# Mutating a nanobody against a Halapricum BsuPI domain protein

The target is the intracellular proteinase inhibitor BsuPI domain-containing protein from Halapricum.

Target sequence: MATRRSRDMTLDCTLSVEQADGELSITLTATNTGSEPVELTFSDGQTIEAVAEHGSQEIWRYSEGRMFTQALRTERLAPDERLVESVTWSQPPAGGYDVRAWLCANGVDCGATAAVSP

Starting nanobody, numbered sequentially along its chain: QVQLVESGGGLVQAGGSLRLSCTASGYPFSIAAMAWYRQAPGKERELVAAITSSGITNYADSVKGRFTISRDNTKNTVSLQMDSLKPEDTAVYYCNAAYDLPELFKRLDFWGQGTQVTVSS

This is the structural model for those sequences.
């Protein structure tokens, strides 16, 4: 019974990966499929995280070596609104990988995986 | 269950020093990024200082050279040494922890209840 959850607040996350020019473009789309606005709180400028795994080993992480704006911020998604964020994996080694990506919003379960073979 | 407990706040005269401490429990401390934020009355909560799980630090411009963040993974504590305090530093200071659960597609972000710092002129 969903009467105590945020009342029709539902996030649906999908992941797409496109390869072009020696890069993988990893796009996470979060859609508010509920009937109420959703507020997403982020502790810094990082909106999504993405990792690539070979077998069970993490071999790449988007945030590694990057700096983000260190400001608390809130994003509001009205019903049917989407938050779309892309990151790139430059010159990925050839091979089979699982890419995972998720929202960096506090406490929110929204992410997906995709198999890729660059 | 995650708990973040701040201590070390108080009243101090301008030019003085305070050391804030945050003791953490209920999560793998060594994998989390830790930070101090502050919020003055009528203003938005703002970052003061952050330290990554590997020890890389970052500071707001307004506190660089005066504040030092550090962590002790053996005591599960993060500290903020605040020197050369100014009335503008008056705020509630909050401890923050963040870490990822990739298998659950989520980032967890936890806050303490805050400790008051008041700097009198």
């Amino acid at each position: 019974m969903a009467t105590r959850r945020s009342r029709d607040m539902t996030l649906d996350c999908t992941l797409s990966v496109e390869q072009a020019d020696g890069e993988l473009s990893i796009t996470l789309t979060a859609t508010n499929t509920g009937s109420e606005p959703v507020e997403l709180t982020f502790s810094d400028g990082q909106t999504i995280e993405a990792v690539a795994e070979h077998g069970s080993q993490e071999i790449w992480r988007y945030s590694e070596g990057r700096m983000f704006t260190q400001a608390l911020r809130t994003e509001r998604l009205a019903p049917d609104e989407r938050l779309v964020e892309s990151v790139t994996w430059s010159q990925p080694p050839a091979g089979g990988y699982d890419v995972r990506a998720w929202l960096c919003a506090n406490g929110v379960d929204c992410g997906a995986t995709a198999a890729v073979s660059p | 269950q995650v708990q973040l407990v701040e201590s070390g706040g108080g009243l101090v005269q301008a030019g003085g020093s305070l050391r804030l401490s945050c003791t953490a429990s209920g999560y793998p401390f060594s994998i989390a990024a830790m930070a101090w934020y502050r919020q003055a009355p009528g203003k938005e909560r703002e970052l003061v200082a952050a330290i990554t799980s590997s020890g890389i630090t970052n500071y707001a411009d307004s506190v660089k050279g005066r504040f030092t963040i550090s962590r002790d993974n053996t005591k599960n504590t993060v500290s903020l040494q605040m020197d050369s305090l100014k009335p503008e530093d008056t705020a509630v200071y909050y401890c923050n922890a963040a870490y990822d659960l990739p298998e659950l597609f989520k980032r967890l972000d936890f806050w303490g209840q805050g400790t008051q710092v008041t700097v009198s002129s």

Every structure and binding outcome here is a computer prediction, not a measurement.

## The CDR3 and CDR2 contact surfaces

Are K106→I and D109→T expected to increase the binder's affinity for the target? Yes, an increase is expected, and this variant becomes the working design. In CDR3, I106 gives up lysine's salt bridge to target D109 but still lies against target V108 and D109, and now reaches G107 too. Binder T109 loses aspartate's hydrogen bond to target S43 while staying bonded to N106. Both new side chains are beta-branched and may favor an extended loop along this surface, though neither can be credited alone.

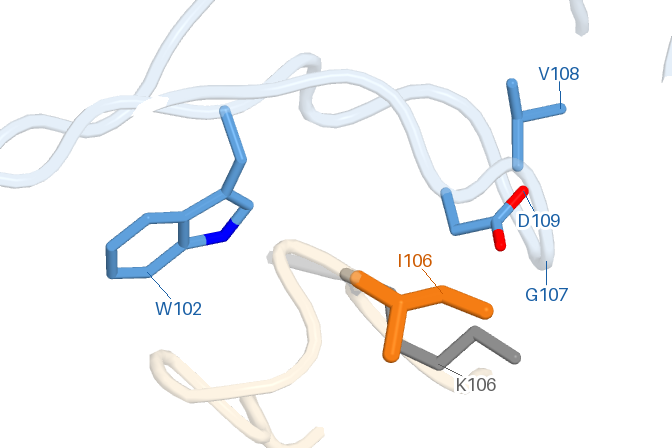
K106→I near target G107, V108 and D109, with the old side chain gray, the new one orange and target residues blue. The close-ups each come from a single predicted structure, whose polar contacts are dashed; the description keeps to bonds found in a majority of the models.

Weaker or stronger: the binder with F105→E? Much weaker, by prediction. In CDR3, F105 rests on target G111 and A112 while its backbone hydrogen-bonds to that of C110. With glutamate, no reliable complex emerges. Small target residues leave room for a flat ring, and a carboxylate probably sheds water there for little return.

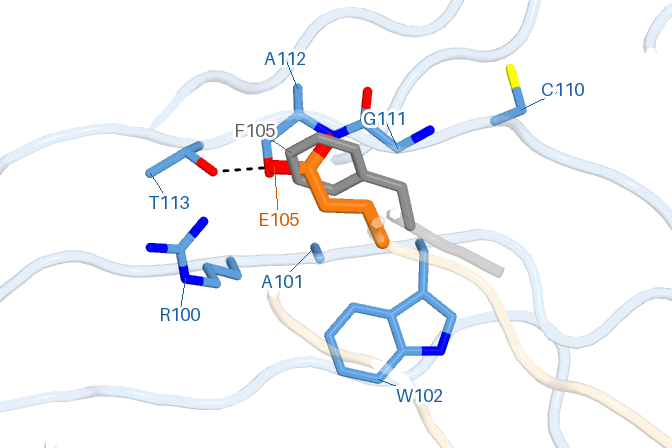
F105→E beside target C110, G111 and A112.

Can I order T52→K, I56→R and L108→Y without worrying about losing binding? Yes, as far as predictions go: binding should improve, and all three carry forward. In CDR2, T52 and I56 have no consistent partner, whereas K52 lies against target E64, and R56 forms a salt bridge with E64 and touches G65. In CDR3, Y108 settles against target G107, which leucine only grazes. Either charge pairing or the broader ring could account for the gain.

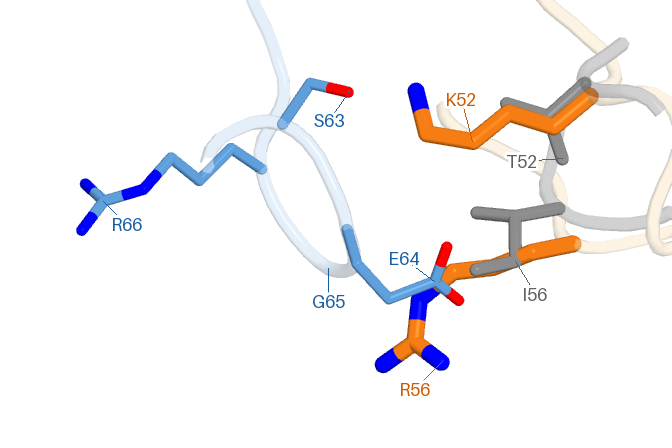
T52→K and I56→R near target S63, E64, G65 and R66.

How does T109→P alter the way the binder recognises the target? Predicted recognition worsens sharply. The backbone of binder T109 hydrogen-bonds to target N106, and the proline variant cannot be placed with confidence. Proline lacks an amide hydrogen and restricts the backbone, so it may break that bond or distort CDR3.

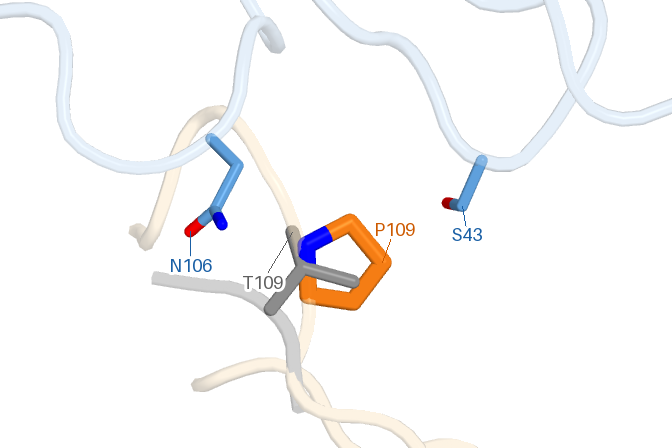
T109→P laid onto the earlier design's pose, with target S43 and N106.

Are S54→R, N58→K and T109→N a gain-of-affinity combination? No, predicted affinity falls greatly. In the working design, CDR2's S54 skims target E64 and its N58 leans on target M67, while T109 holds its backbone bond to target N106. The variant has no dependable binding position. Arginine near a glutamate looks attractive, but the contacts cannot show which mutation does the damage.

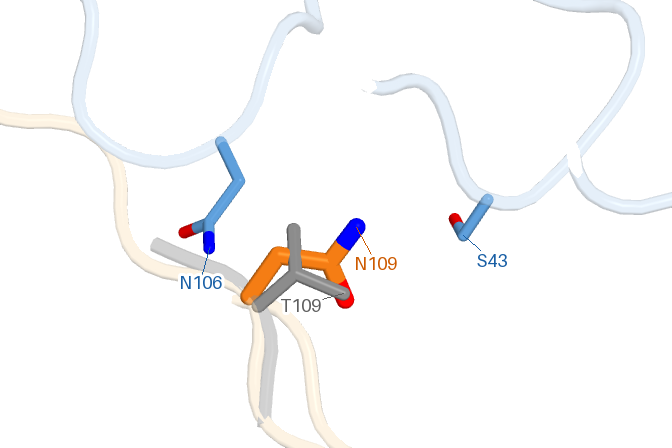
T109→N beside target S43 and N106, overlaid on the earlier design's pose.

Are Y59→A, R107→E and Y108→L expected to increase affinity? No; a large decrease is expected, with no trustworthy arrangement of the complex. Binder Y59 only brushes target M67, and binder Y108 covers target G107. CDR3's R107 does much more: it forms a salt bridge with target E49, hydrogen-bonds to Q46, lies against C104 and pairs backbones with G107. Reversing its charge beside E49 is the likeliest cause, although this round does not isolate it.

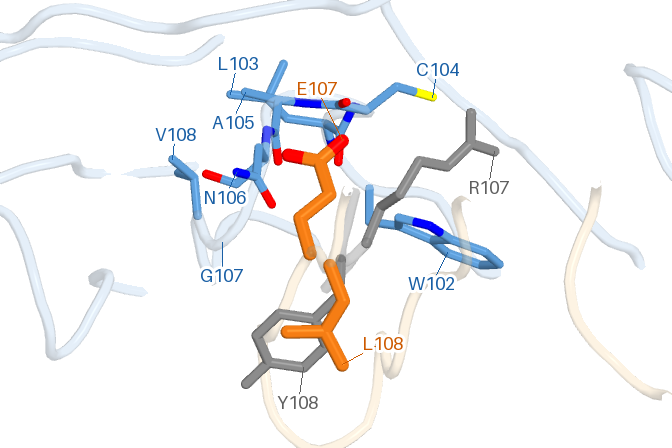
R107→E and Y108→L on the earlier design's pose, near target W102, C104 and G107.

Weaker or stronger: the binder with R107→K and T109→G? Far weaker in the prediction, which finds no convincing fit. Lysine keeps the charge that suits target E49 but lacks arginine's broad hydrogen-bonding head, which also serves target Q46. Glycine may loosen the backbone that meets target N106. Either mutation, or both, could be responsible.

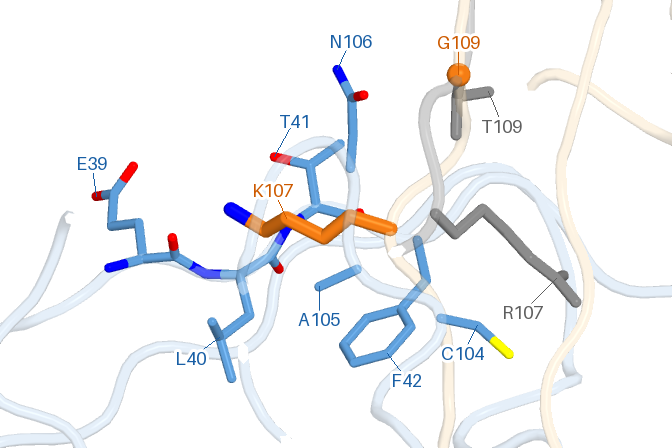
R107→K and T109→G on the earlier design's pose, with target F42, C104 and N106.

## The interface rim and the acidic and basic patches

Can I order Y59→R without worrying about losing binding? Yes, predicted binding holds about steady, though the working design keeps tyrosine. At this CDR2 position, both side chains make only glancing contact with target M67, so the new charge appears to find no partner.

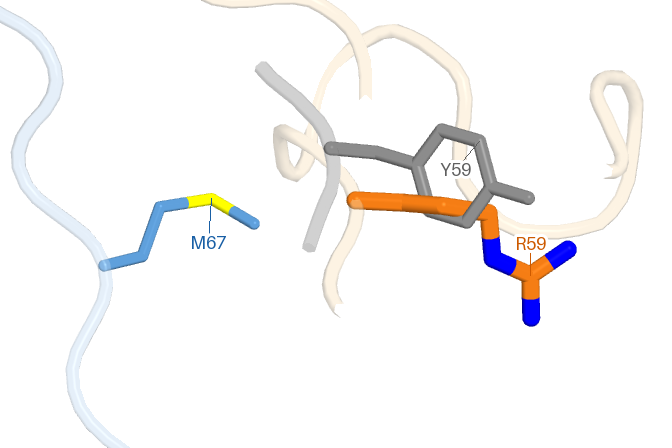
Y59→R next to target M67.

How does A98→K alter the way the binder recognises the target? Predicted recognition improves, and K98 joins the working design. Alanine at the start of CDR3 makes no lasting contact, while lysine reaches target D44 and forms a salt bridge, the probable source of the gain. Other contacts adjust too: framework Y37 and R45 now meet target A71, while binder D100 loses a hydrogen bond to target W102.

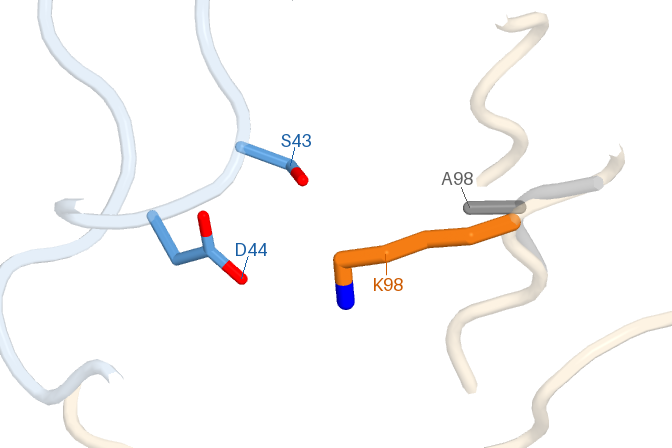
A98→K beside target S43 and D44.

Are Y59→I and L104→I gain-of-affinity mutations? No, together they greatly reduce predicted affinity. Binder I59 loses tyrosine's faint touch on target M67, and I104 in CDR3 grazes target R4 and D109 just as leucine does. Farther away, framework Y37 and R45 come off target A71. The small local changes do not explain so large a drop.

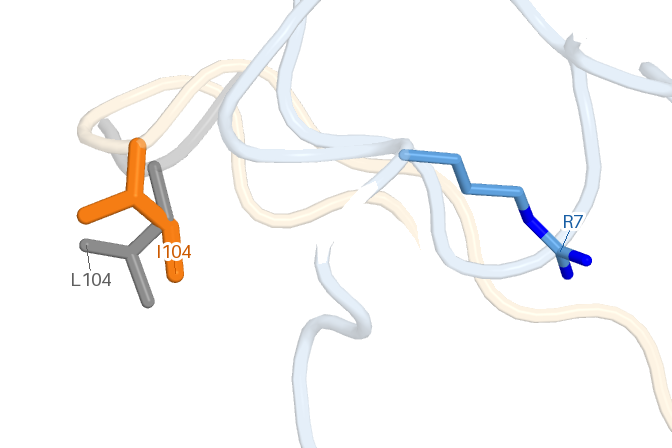
L104→I with target R7.

Are L104→G and R107→S expected to increase affinity? No; a steep decrease is expected, and the binder's placement becomes uncertain. Binder L104 hardly meets the target, but serine is too short, and lacks the charge, to replace R107 against target Q46, E49 and C104. That loss plausibly dominates, though glycine could also make CDR3 too flexible.

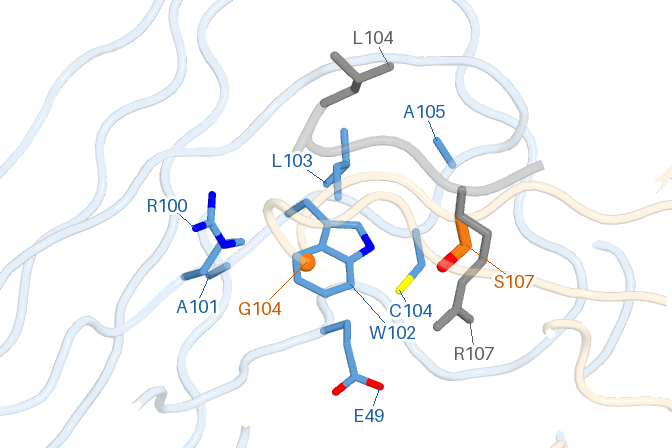
R107→S and L104→G on the earlier design's pose, near target E49, W102 and C104.

Weaker or stronger: the binder with D100→Q? Much weaker, as modelled, with no well-defined complex. In CDR3, D100 forms a salt bridge with target R61 and rests against W102, despite sitting near the like-charged E49. Glutamine would relieve that repulsion, but it is longer and cannot make the salt bridge. The short acid seems to be worth more than it costs.

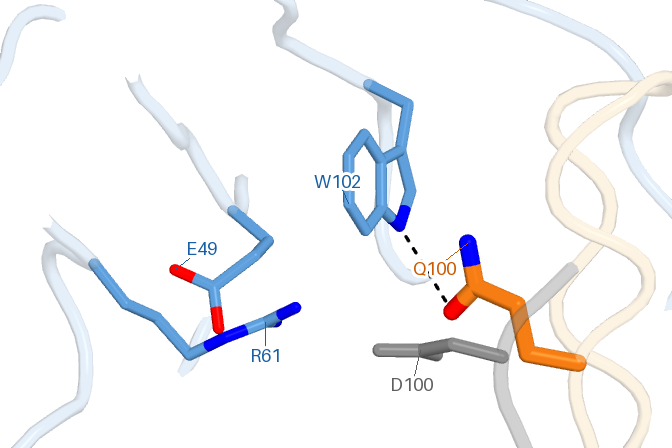
D100→Q among target E49, R61 and W102.

Can I order N58→Q, Y59→V and D100→E without worrying about losing binding? No, binding is predicted to drop heavily. Binder E100 keeps the salt bridge to target R61 but no longer rests on W102, and neither Q58 nor V59 in CDR2 stays in touch with target M67. The binder also shifts, losing its framework contacts with target A71. Length may matter as well as charge at position 100, but the CDR2 mutations cloud that reading.

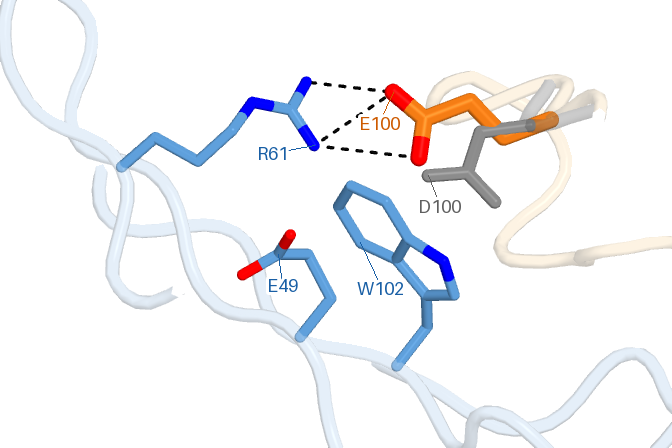
D100→E with target E49, R61 and W102.

## Packing along the binding loops

How do R56→I, I106→K and T109→N alter the way the binder recognises the target? Modelled recognition becomes far worse. Binder I56 loses the salt bridge to target E64, while K106 gains one to target D8 and N109 adds a hydrogen bond to target S43. The framework gains contact with target Q70 and loses some with A71 and L72. New polar bonds do not guarantee a better design, and these contacts single out no culprit.

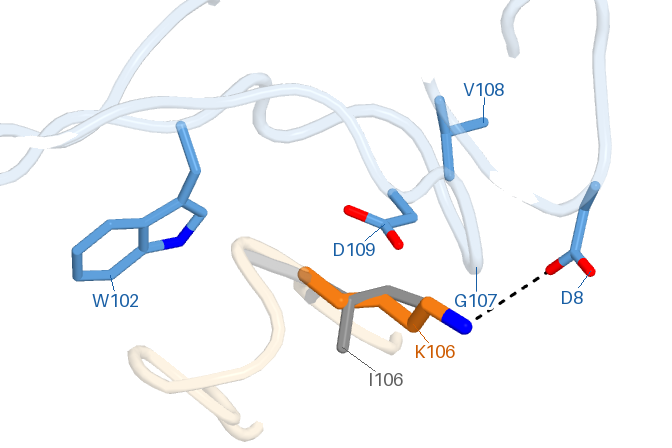
I106→K near target D8, G107, V108 and D109.

Is L104→M a gain-of-affinity mutation? No, computed affinity is essentially unchanged, and L104 stays. Leucine skims target R4 and D109, and methionine skims only D109. Swapping one hydrophobic side chain for another probably matters little with so slight a contact, and the extra CDR2 contacts with target G65 and R66 bring no clear benefit.

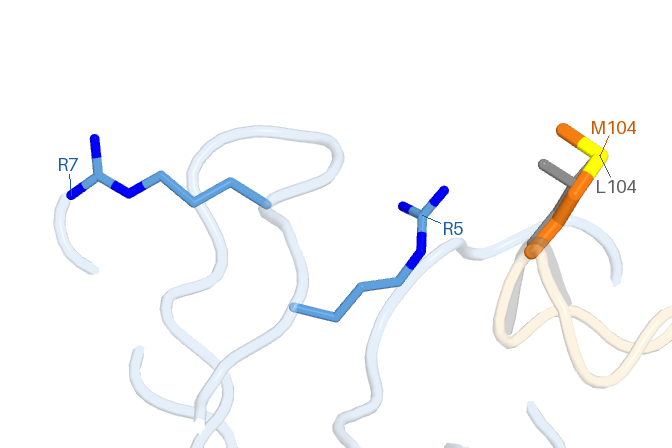
L104→M with target R5 and R7.

Are Y59→F and F105→N expected to increase affinity? No; a large decrease is expected, with no credible bound position. The first mutation merely removes a hydroxyl from a residue at the fringe of target M67. The second removes the ring lying against target R4, R100, G111 and A112. It is the likelier cause, since a small polar amide cannot cover the same surface.

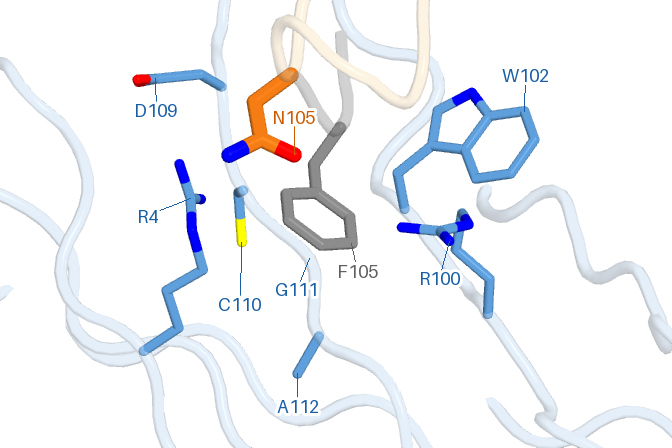
F105→N on the earlier design's pose, among target R4, R100, G111 and A112.

Weaker or stronger: the binder with F105→K and Y108→S? Far weaker by prediction, and bound in a different way. Binder K105 leaves the phenylalanine's site for target P79 through R82, and S108 meets target V84 where tyrosine met G107. Losing both rings probably leaves CDR3 too little grip on its original site.

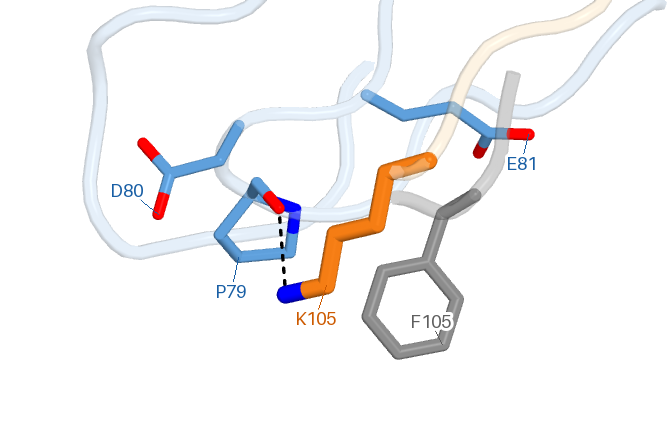
F105→K near target P79, D80 and E81, with the old binder laid onto the new pose.

Can I order N58→F without worrying about losing binding? Yes, binding is predicted to improve, and F58 is kept. Asparagine touches only target M67, while the ring spreads across G65, R66 and M67. Binder K52 now hydrogen-bonds to the target backbone at S63 and R66, and framework L47 reaches target T69. Binder R56 loses its salt bridge to target E64, so the broader packing and new bonds appear to outweigh that charge pair.

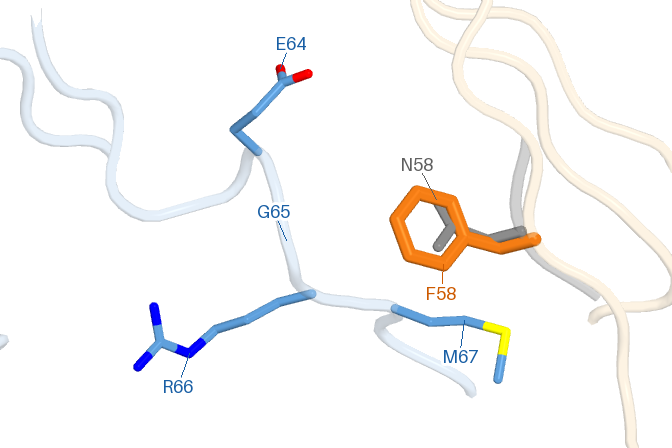
N58→F beside target G65, R66 and M67.

## The whole interface

The best design carries T52→K, I56→R, N58→F, A98→K, K106→I, L108→Y and D109→T. It is predicted to bind far better than the starting nanobody, with a confidently modelled interface.

Final sequence: QVQLVESGGGLVQAGGSLRLSCTASGYPFSIAAMAWYRQAPGKERELVAAIKSSGRTFYADSVKGRFTISRDNTKNTVSLQMDSLKPEDTAVYYCNAKYDLPELFIRYTFWGQGTQVTVSS

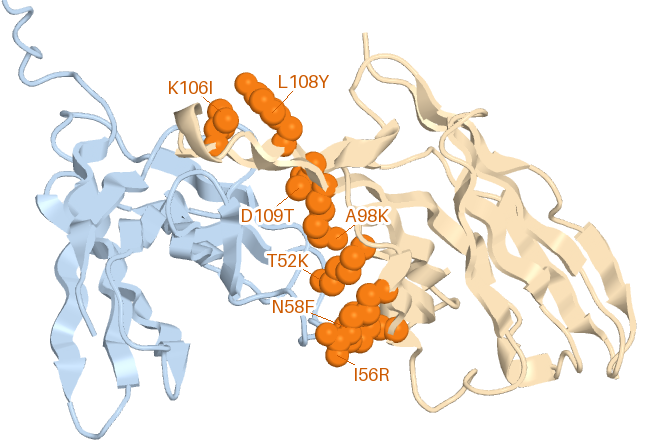
The final complex, with the target pale blue, the binder pale orange and side chains that differ from the start as orange spheres.

The predictions favor a binder anchored by CDR3: an aromatic F105 over target G111 and A112, R107 reaching target Q46 and E49, and a short acidic D100 beside target R61 and W102. Backbone hydrogen bonds from binder positions 105, 107 and 109 fasten the loop to target C110, G107 and N106.

Around that core, they favor lysine at 98 facing target D44 and an aromatic ring at 58 over target G65 through M67. Beta-branched I106 and T109 are supported as a pair, and K52, R56 and Y108 as a trio. Framework Y37, R45, L47 and W111 add packing on the target stretch from M67 to L72.

The predictions disfavor polar or charged residues at binder position 105, glutamine at 100 and proline at 109. Every variant replacing R107 also fares badly, even with lysine, though always alongside other mutations. Positions 59 and 104 tolerate arginine and methionine respectively without gain, but isoleucine at both is costly, so even lightly touching positions call for care.